Mutations at the interface of a nanobody and a Collinsella DUF1667 protein

The binder covers a surface of the Collinsella DUF1667 domain-containing protein where an arginine-rich helix lies beside loops bearing hydrophobic and acidic side chains. All structures and binding outcomes described here are computed, and none is measured.

Target sequence: MSNCTVKDFYCTVCPSECHLTVTLDETGSVVSVAGNSCPRGERFGRQEATCPMRVLASTVRLEGAHTGEPLIPVRTREAIPLSLQAQAMDAIRKARVTAPVKMGDIVLANICDTGVDVVASCSAR

Starting nanobody: QLQLVESGGGLVQAGGSMRLSCAASRNILIFEVGWHRQAPGKQRELVAKIIMENIEYADSVKGRFTISRDNTKNTVYLQMNSLKVEDTAVYYCAAEHLVRLEEYWGQGTQVTVSS

Structure prediction before any mutation:
Amino acid sequence: MSNCTVKDFYCTVCPSECHLTVTLDETGSVVSVAGNSCPRGERFGRQEATCPMRVLASTVRLEGAHTGEPLIPVRTREAIPLSLQAQAMDAIRKARVTAPVKMGDIVLANICDTGVDVVASCSAR
Amino acid sequence: QLQLVESGGGLVQAGGSMRLSCAASRNILIFEVGWHRQAPGKQRELVAKIIMENIEYADSVKGRFTISRDNTKNTVYLQMNSLKVEDTAVYYCAAEHLVRLEEYWGQGTQVTVSS
């Protein structure tokens, strides 16, 4: 009897919201993906089970704003591996930006060597 | 834009070993990177792939081949041991961005296993 792990997800790639069951072997390799209605669901389940990707949203210290607000919201421009979230938050915690800031301005380039930038989610004067 | 360049192929006797290298032109941390092969007259098949810390192998190479990567050198390796004549093929390095799904392929390197 094999030592398989089973993970369950709801697919977000289409309106069907398929319930996916992903079976992994003891080495973490995907053995099967079941419940998908299309090939994109199979890929989604495989990736979600092995390397979940997430957009990280947070705040960074804002200096010099006219209204005195001390923080500005930021987010990664694209999803990054969930496994890097702690490392990314360490970098964000140390970051500072000086007003004025425009929505979309790069606050941290190439977070965690992912090639993904952290950008301002709003503007500040 | 990502360029992949394979090296390390050649002629080897059955039972021997060979290591292939795939040098990428930029950081490949958030890419699925792997090796595929195509023997004459056959469809291209996955050999091994690596995503972050997750590795998968084709059943035909499990226990004989090992994929690894060195992110400081932007390079992925395929160590091939206990080679068989059936392993003769052109080996391609491929990478796919995990979010944008953009796919990149190298030019291939020939591996020939003689009996």

Numbering is sequential along each chain, and residues belong to the binder unless assigned to the target. Of the three binding loops, CDR1 initially rests on target P81 and T114, CDR2 covers target T50, C51 and L84, and CDR3 forms salt bridges with target R43 and E78. Each mutant is compared with the parent, the best design so far, and its mutations are kept only if it becomes the new parent.

The first mutant combines I to L at position 30, V to Y at 99 and L to V at 101, and its predicted interaction with the target suffers greatly. The original residues contact target P81 and T114, M53 and A79, and R43, respectively. The mutant cannot be placed reliably, so the cause is unresolved.

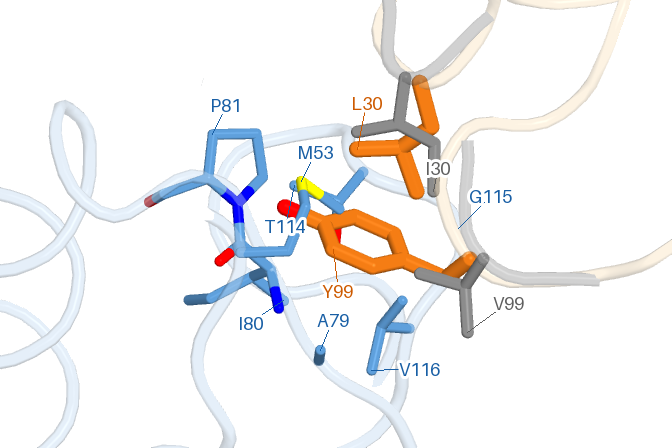
I30L and V99Y overlaid on the parent's pose near target M53, A79 and P81, with old side chains gray, new ones orange and target residues blue. In every panel, a dashed line is a polar contact in that particular model; the text counts only contacts that most of the models share.

The binder bearing E to K at position 96, V to I at 99 and L to E at 101 is predicted to engage the target far less tightly than the parent. No dependable pose emerges. Lysine would turn the salt bridge between E96 and target R43 into a repulsion, although its effect is not isolated.

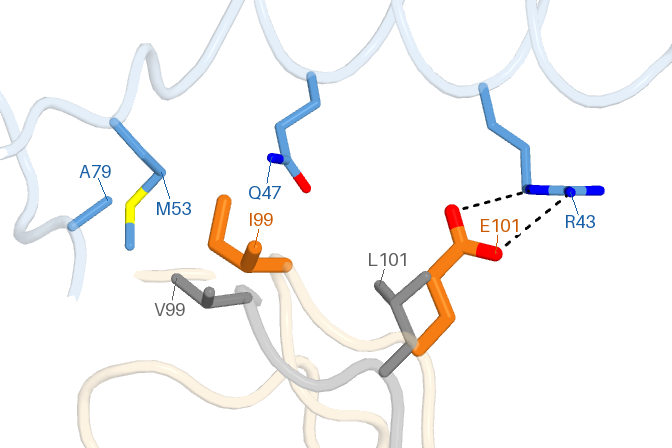
V99I and L101E near target R43, Q47, M53 and A79.

Together, N to W at position 54, V to P at 99 and E to D at 103 boost predicted binding. Where N54 touches only target T50, the larger W54 covers target G28, T50 and C51 and hydrogen-bonds to the T50 backbone. P99 keeps valine's contacts, and D103 gains a salt bridge to target R43. All three may contribute, and this mutant becomes the parent.

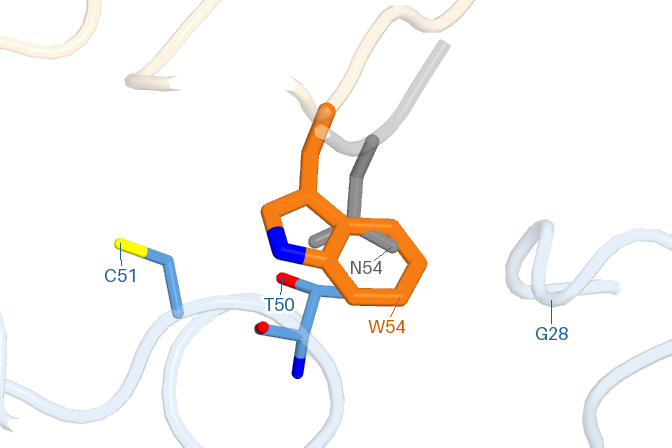
N54W beside target G28, T50 and C51.

Computed binding after L to I at position 29, E to L at 56 and L to F at 98 is much weaker. I29 still meets target T114 and F98 adds target V13, but L56 cannot keep the salt bridge to target R46. The lost charge pair plausibly outweighs the added packing.

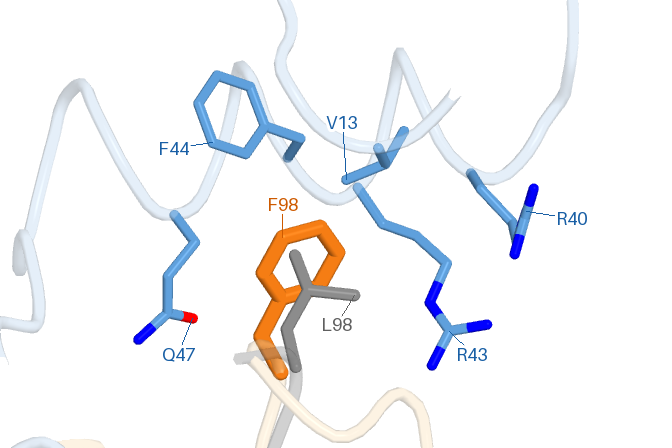
L98F among target V13, R43, F44 and Q47.

With P to M at position 99 alone, the modelled interaction suffers severely. Proline sits against target M53 and A79, whereas the mutant has no reliable placement. A long, flexible side chain may fit this site poorly despite being hydrophobic.

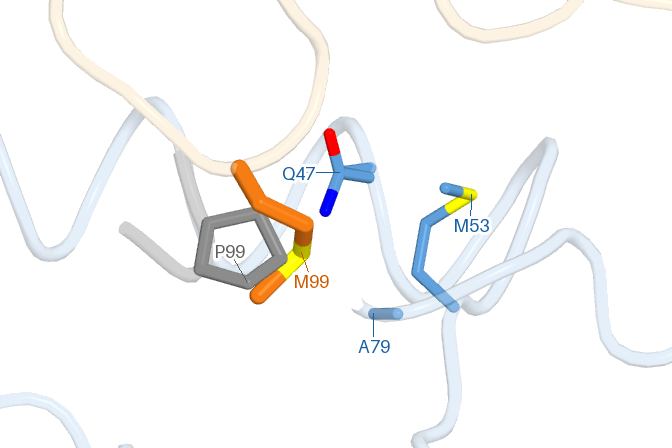
P99M near target Q47, M53 and A79.

A mutant carrying L to F at position 29, L to W at 98 and D to I at 103 is expected to bind far less tightly than the parent. F29 gains target L84, but W98 loses leucine's contact with target R43 and I103 gives up the salt bridge to it. Weaker anchoring on that arginine may be partly responsible.

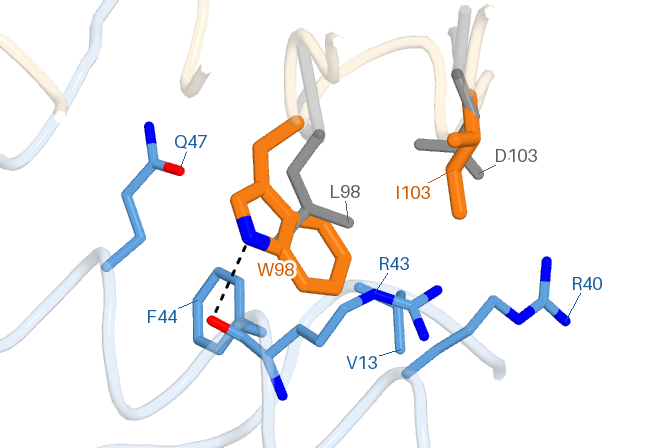
L98W and D103I near target R40, R43, F44 and Q47.

The joint effect of L to R at position 29, M to L at 52 and H to N at 97 is to reduce predicted binding. R29 trades packing on target T114 for a hydrogen bond to the target C112 backbone, and the shorter L52 loses target L84. N97 bonds to target E78 instead of the target A79 backbone. The new polar contacts apparently fail to compensate.

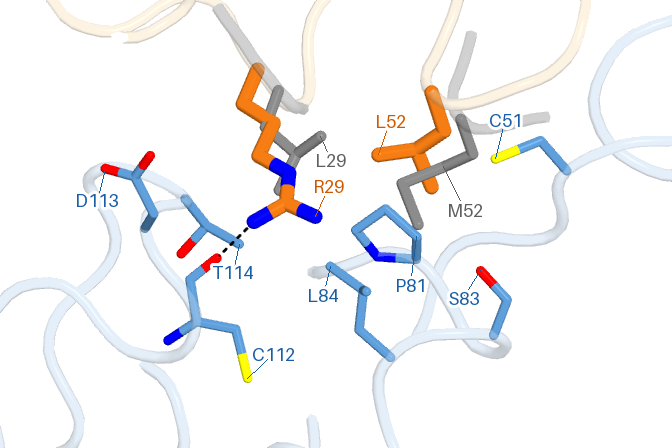
M52L and L29R near target P81, L84, C112 and T114.

Predicted binding after N to L at position 27, W to T at 54 and L to D at 101 is much weaker. In the parent, N27 and W54 hydrogen-bond to the backbone at target D113 and T50, respectively, while L101 only grazes target R40. Those bonds may be lost, but the mutant's pose is too uncertain to tell.

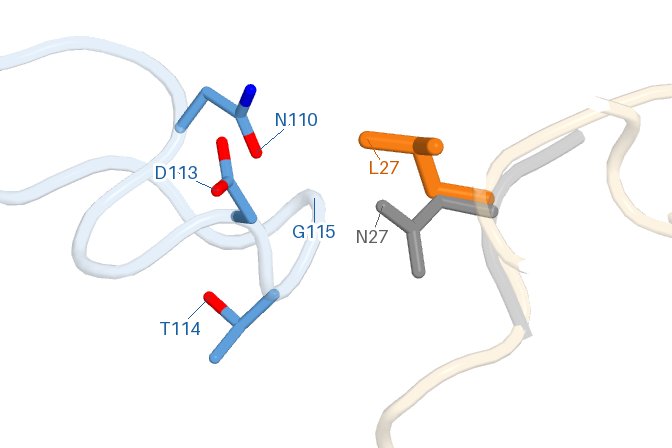
N27L beside target D113, T114 and G115.

The computed interaction suffers greatly from I to R at position 30. Isoleucine nestles among target M53, I80, T114 and V116, and the arginine mutant finds no convincing pose. This largely nonpolar pocket probably cannot accommodate a long, charged side chain.

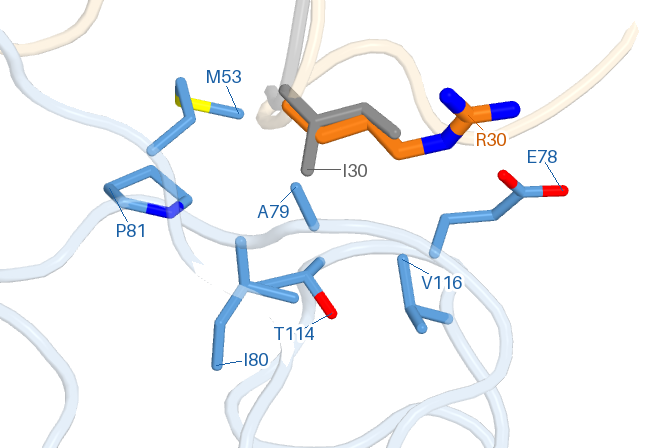
I30R among target M53, I80, T114 and V116.

The binder bearing P to V at position 99, a return to the starting residue, is predicted to hold the target far less tightly than the parent. Valine keeps target A79 but loses target M53, and I30 slips off target I80 and V116. Proline therefore matters in this background, perhaps because its ring constrains the shape of CDR3.

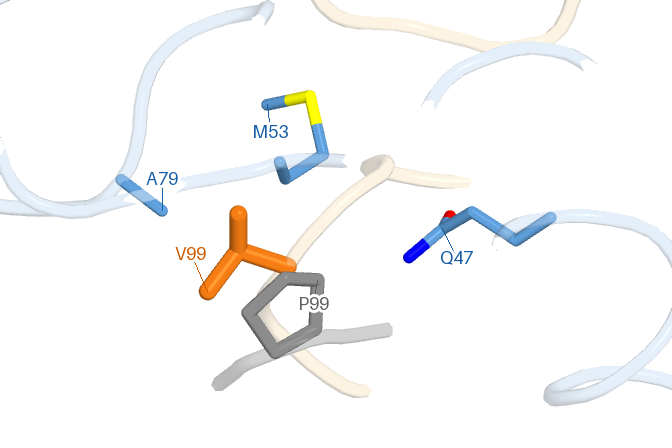
P99V near target Q47, M53 and A79.

On its own, L to F at position 29 sharply reduces modelled binding. The ring adds target P81 and L84 to the existing contact with target T114, but I30 loses target I80 and T114, and M52 loses target L84. Phenylalanine seems to gain its contacts by displacing more useful ones.

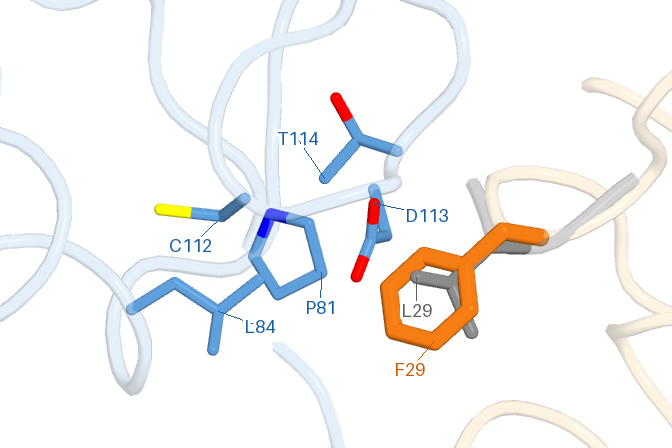
L29F beside target P81, L84 and T114.

Binding after H to D at position 97 is predicted to be weaker. Histidine's hydrogen bond to the target A79 backbone gives way to a carboxylate close to target E78, where repulsion is likely. P99 also loses target M53, and I30 loses target I80.

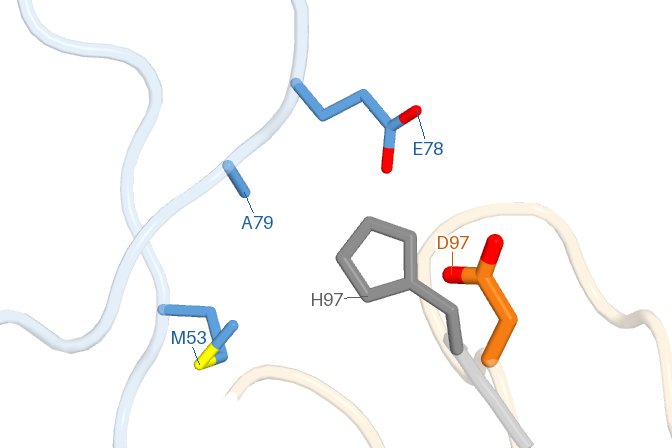
H97D near target M53, E78 and A79.

With N to L at position 27, W to H at 54 and I to Q at 55, the predicted interaction suffers. L27 and H54 still touch the target but lack the hydrogen bonds to its backbone at D113 and T50, a plausible cause of the decline. Position 55 remains peripheral.

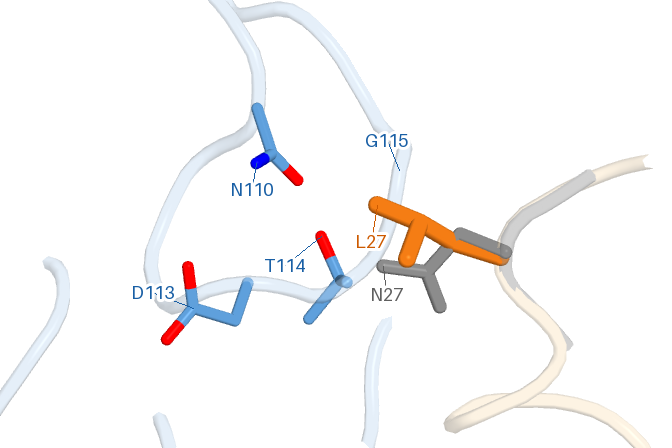
N27L near target N110, D113 and G115.

The binder bearing H to Y at position 97 is predicted to engage the target more tightly than the parent. Tyrosine preserves the hydrogen bond to the target A79 backbone and adds packing against target M53, while I30 regains target P81. The larger ring appears to add nonpolar contact without sacrificing the polar one. This mutant becomes the parent.

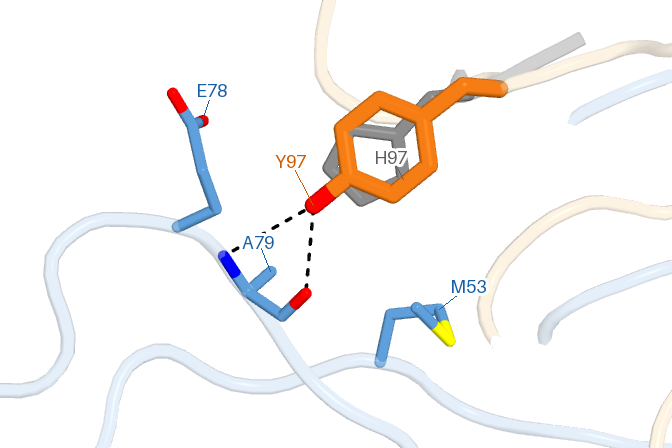
H97Y near target M53, E78 and A79.

What L to R at position 101 does is reduce computed binding. Leucine lies against target R40, whereas arginine brings a like charge close to it. Repulsion may unsettle the loop, since E96 and L98 both lose their packing against target R43.

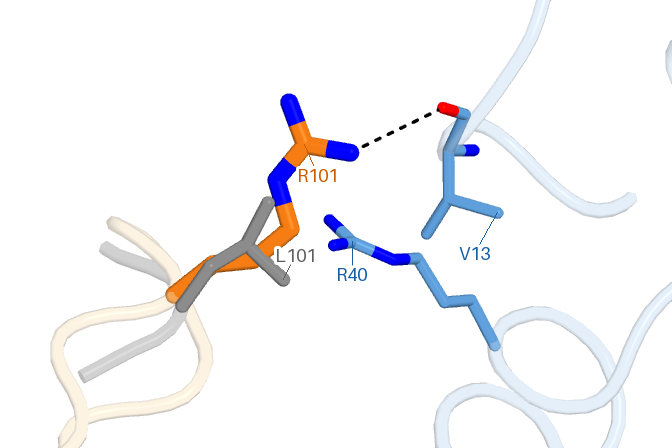
L101R beside target V13 and R40.

Modelled binding after M to L at position 52, L to W at 98 and R to K at 100 is weaker. L52 again loses target L84, and W98 gains a hydrogen bond to target Q47 but leaves target F44. K100 keeps the salt bridge to target E78 without arginine's packing. Each mutation sheds a contact, so none can be singled out.

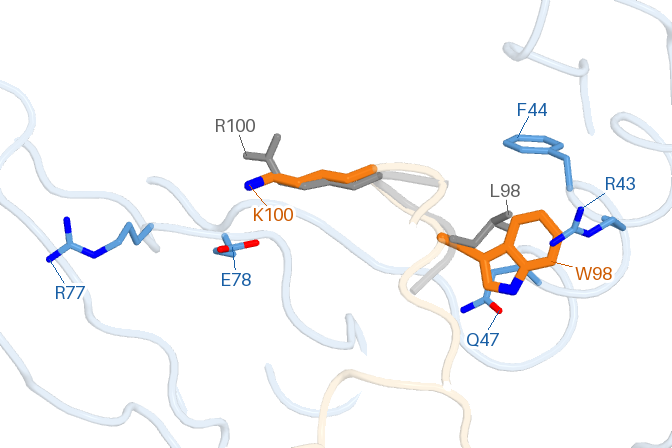
L98W and R100K near target R43, F44, Q47 and E78.

With L to V at position 29, I to L at 51 and L to R at 101, the predicted interaction benefits. V29 keeps target T114, and L51 reaches target Q47 as well as C51. R101 is still near target R40, but now packs against target V13 and hydrogen-bonds to the backbone of target T12 and V13. D103 moves its salt bridge from target R43 to R40, possibly easing the repulsion. Because R101 alone is unfavorable, the gain seems to depend on one or both accompanying mutations. This mutant becomes the parent.

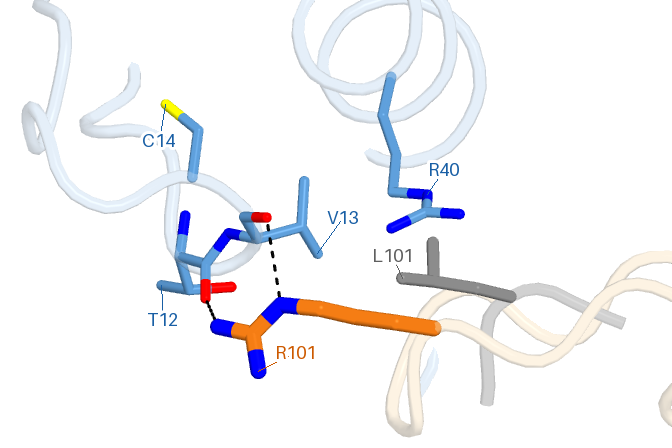
L101R among target T12, V13, C14 and R40.

A mutant carrying E to S at position 32, R to Y at 100 and R to I at 101 is expected to bind far less tightly than the parent. Y100 loses the salt bridge to target E78, and I101 keeps its packing but lacks the bonds to target T12 and V13. These losses probably matter more than that of E32, which only brushes target Q47.

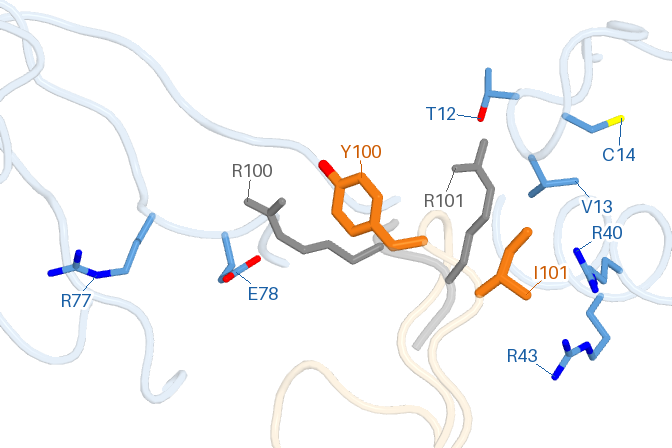
R101I and R100Y near target T12, V13, R40 and E78.

The single mutation E to I at position 96 greatly reduces predicted binding. Glutamate packs against target R43 and pairs with its charge, whereas isoleucine makes no lasting contact. I30 also loses target I80 and V116, suggesting that the salt bridge helps seat the wider interface.

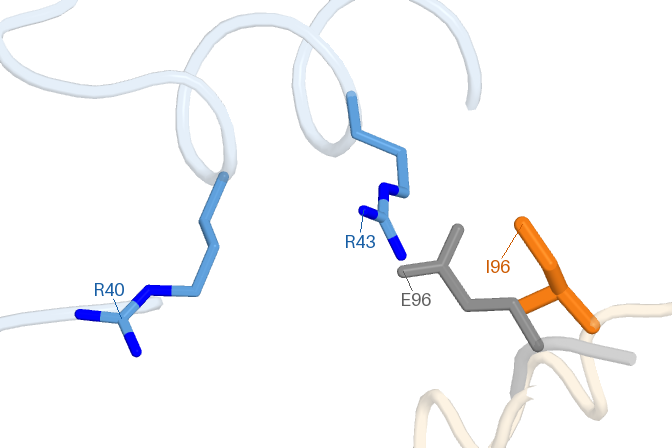
E96I beside target R40 and R43.

The best design overall carries V29, L51, W54, Y97, P99, R101 and D103. Its interface is modelled with confidence, and its predicted binding is far stronger than that of the starting nanobody.

Final sequence: QLQLVESGGGLVQAGGSMRLSCAASRNIVIFEVGWHRQAPGKQRELVAKILMEWIEYADSVKGRFTISRDNTKNTVYLQMNSLKVEDTAVYYCAAEYLPRREDYWGQGTQVTVSS

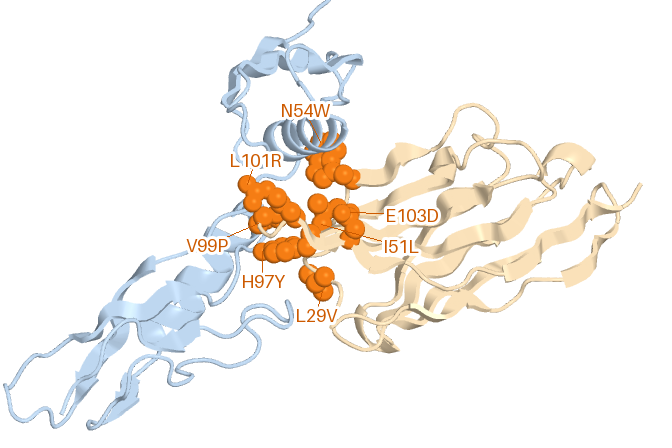
The final complex, with the target pale blue, the binder pale orange and side chains that differ from the start as orange spheres.

Against the nonpolar surface around target M53, A79, I80 and T114, the predictions favor close fit: isoleucine at position 30, proline at 99, and at 97 a tyrosine that both packs and bonds to the target backbone. Around this patch they favor complementary charges, most clearly E96 against target R43. Combined mutants also support E56 against target R46, R100 against target E78, and D103 against target R40 or R43. Similarly indirect evidence favors aliphatic residues at 29 and 51, methionine at 52, leucine at 98, and hydrogen bonds from N27 and W54 to the target backbone.

The predictions disfavor an aromatic ring at 29, arginine at 30, an acid at 97, and replacement of E96 or P99. Arginine at 101 is favored only in a setting where it reaches the backbone of target T12 and V13 and an acidic residue pairs with target R40.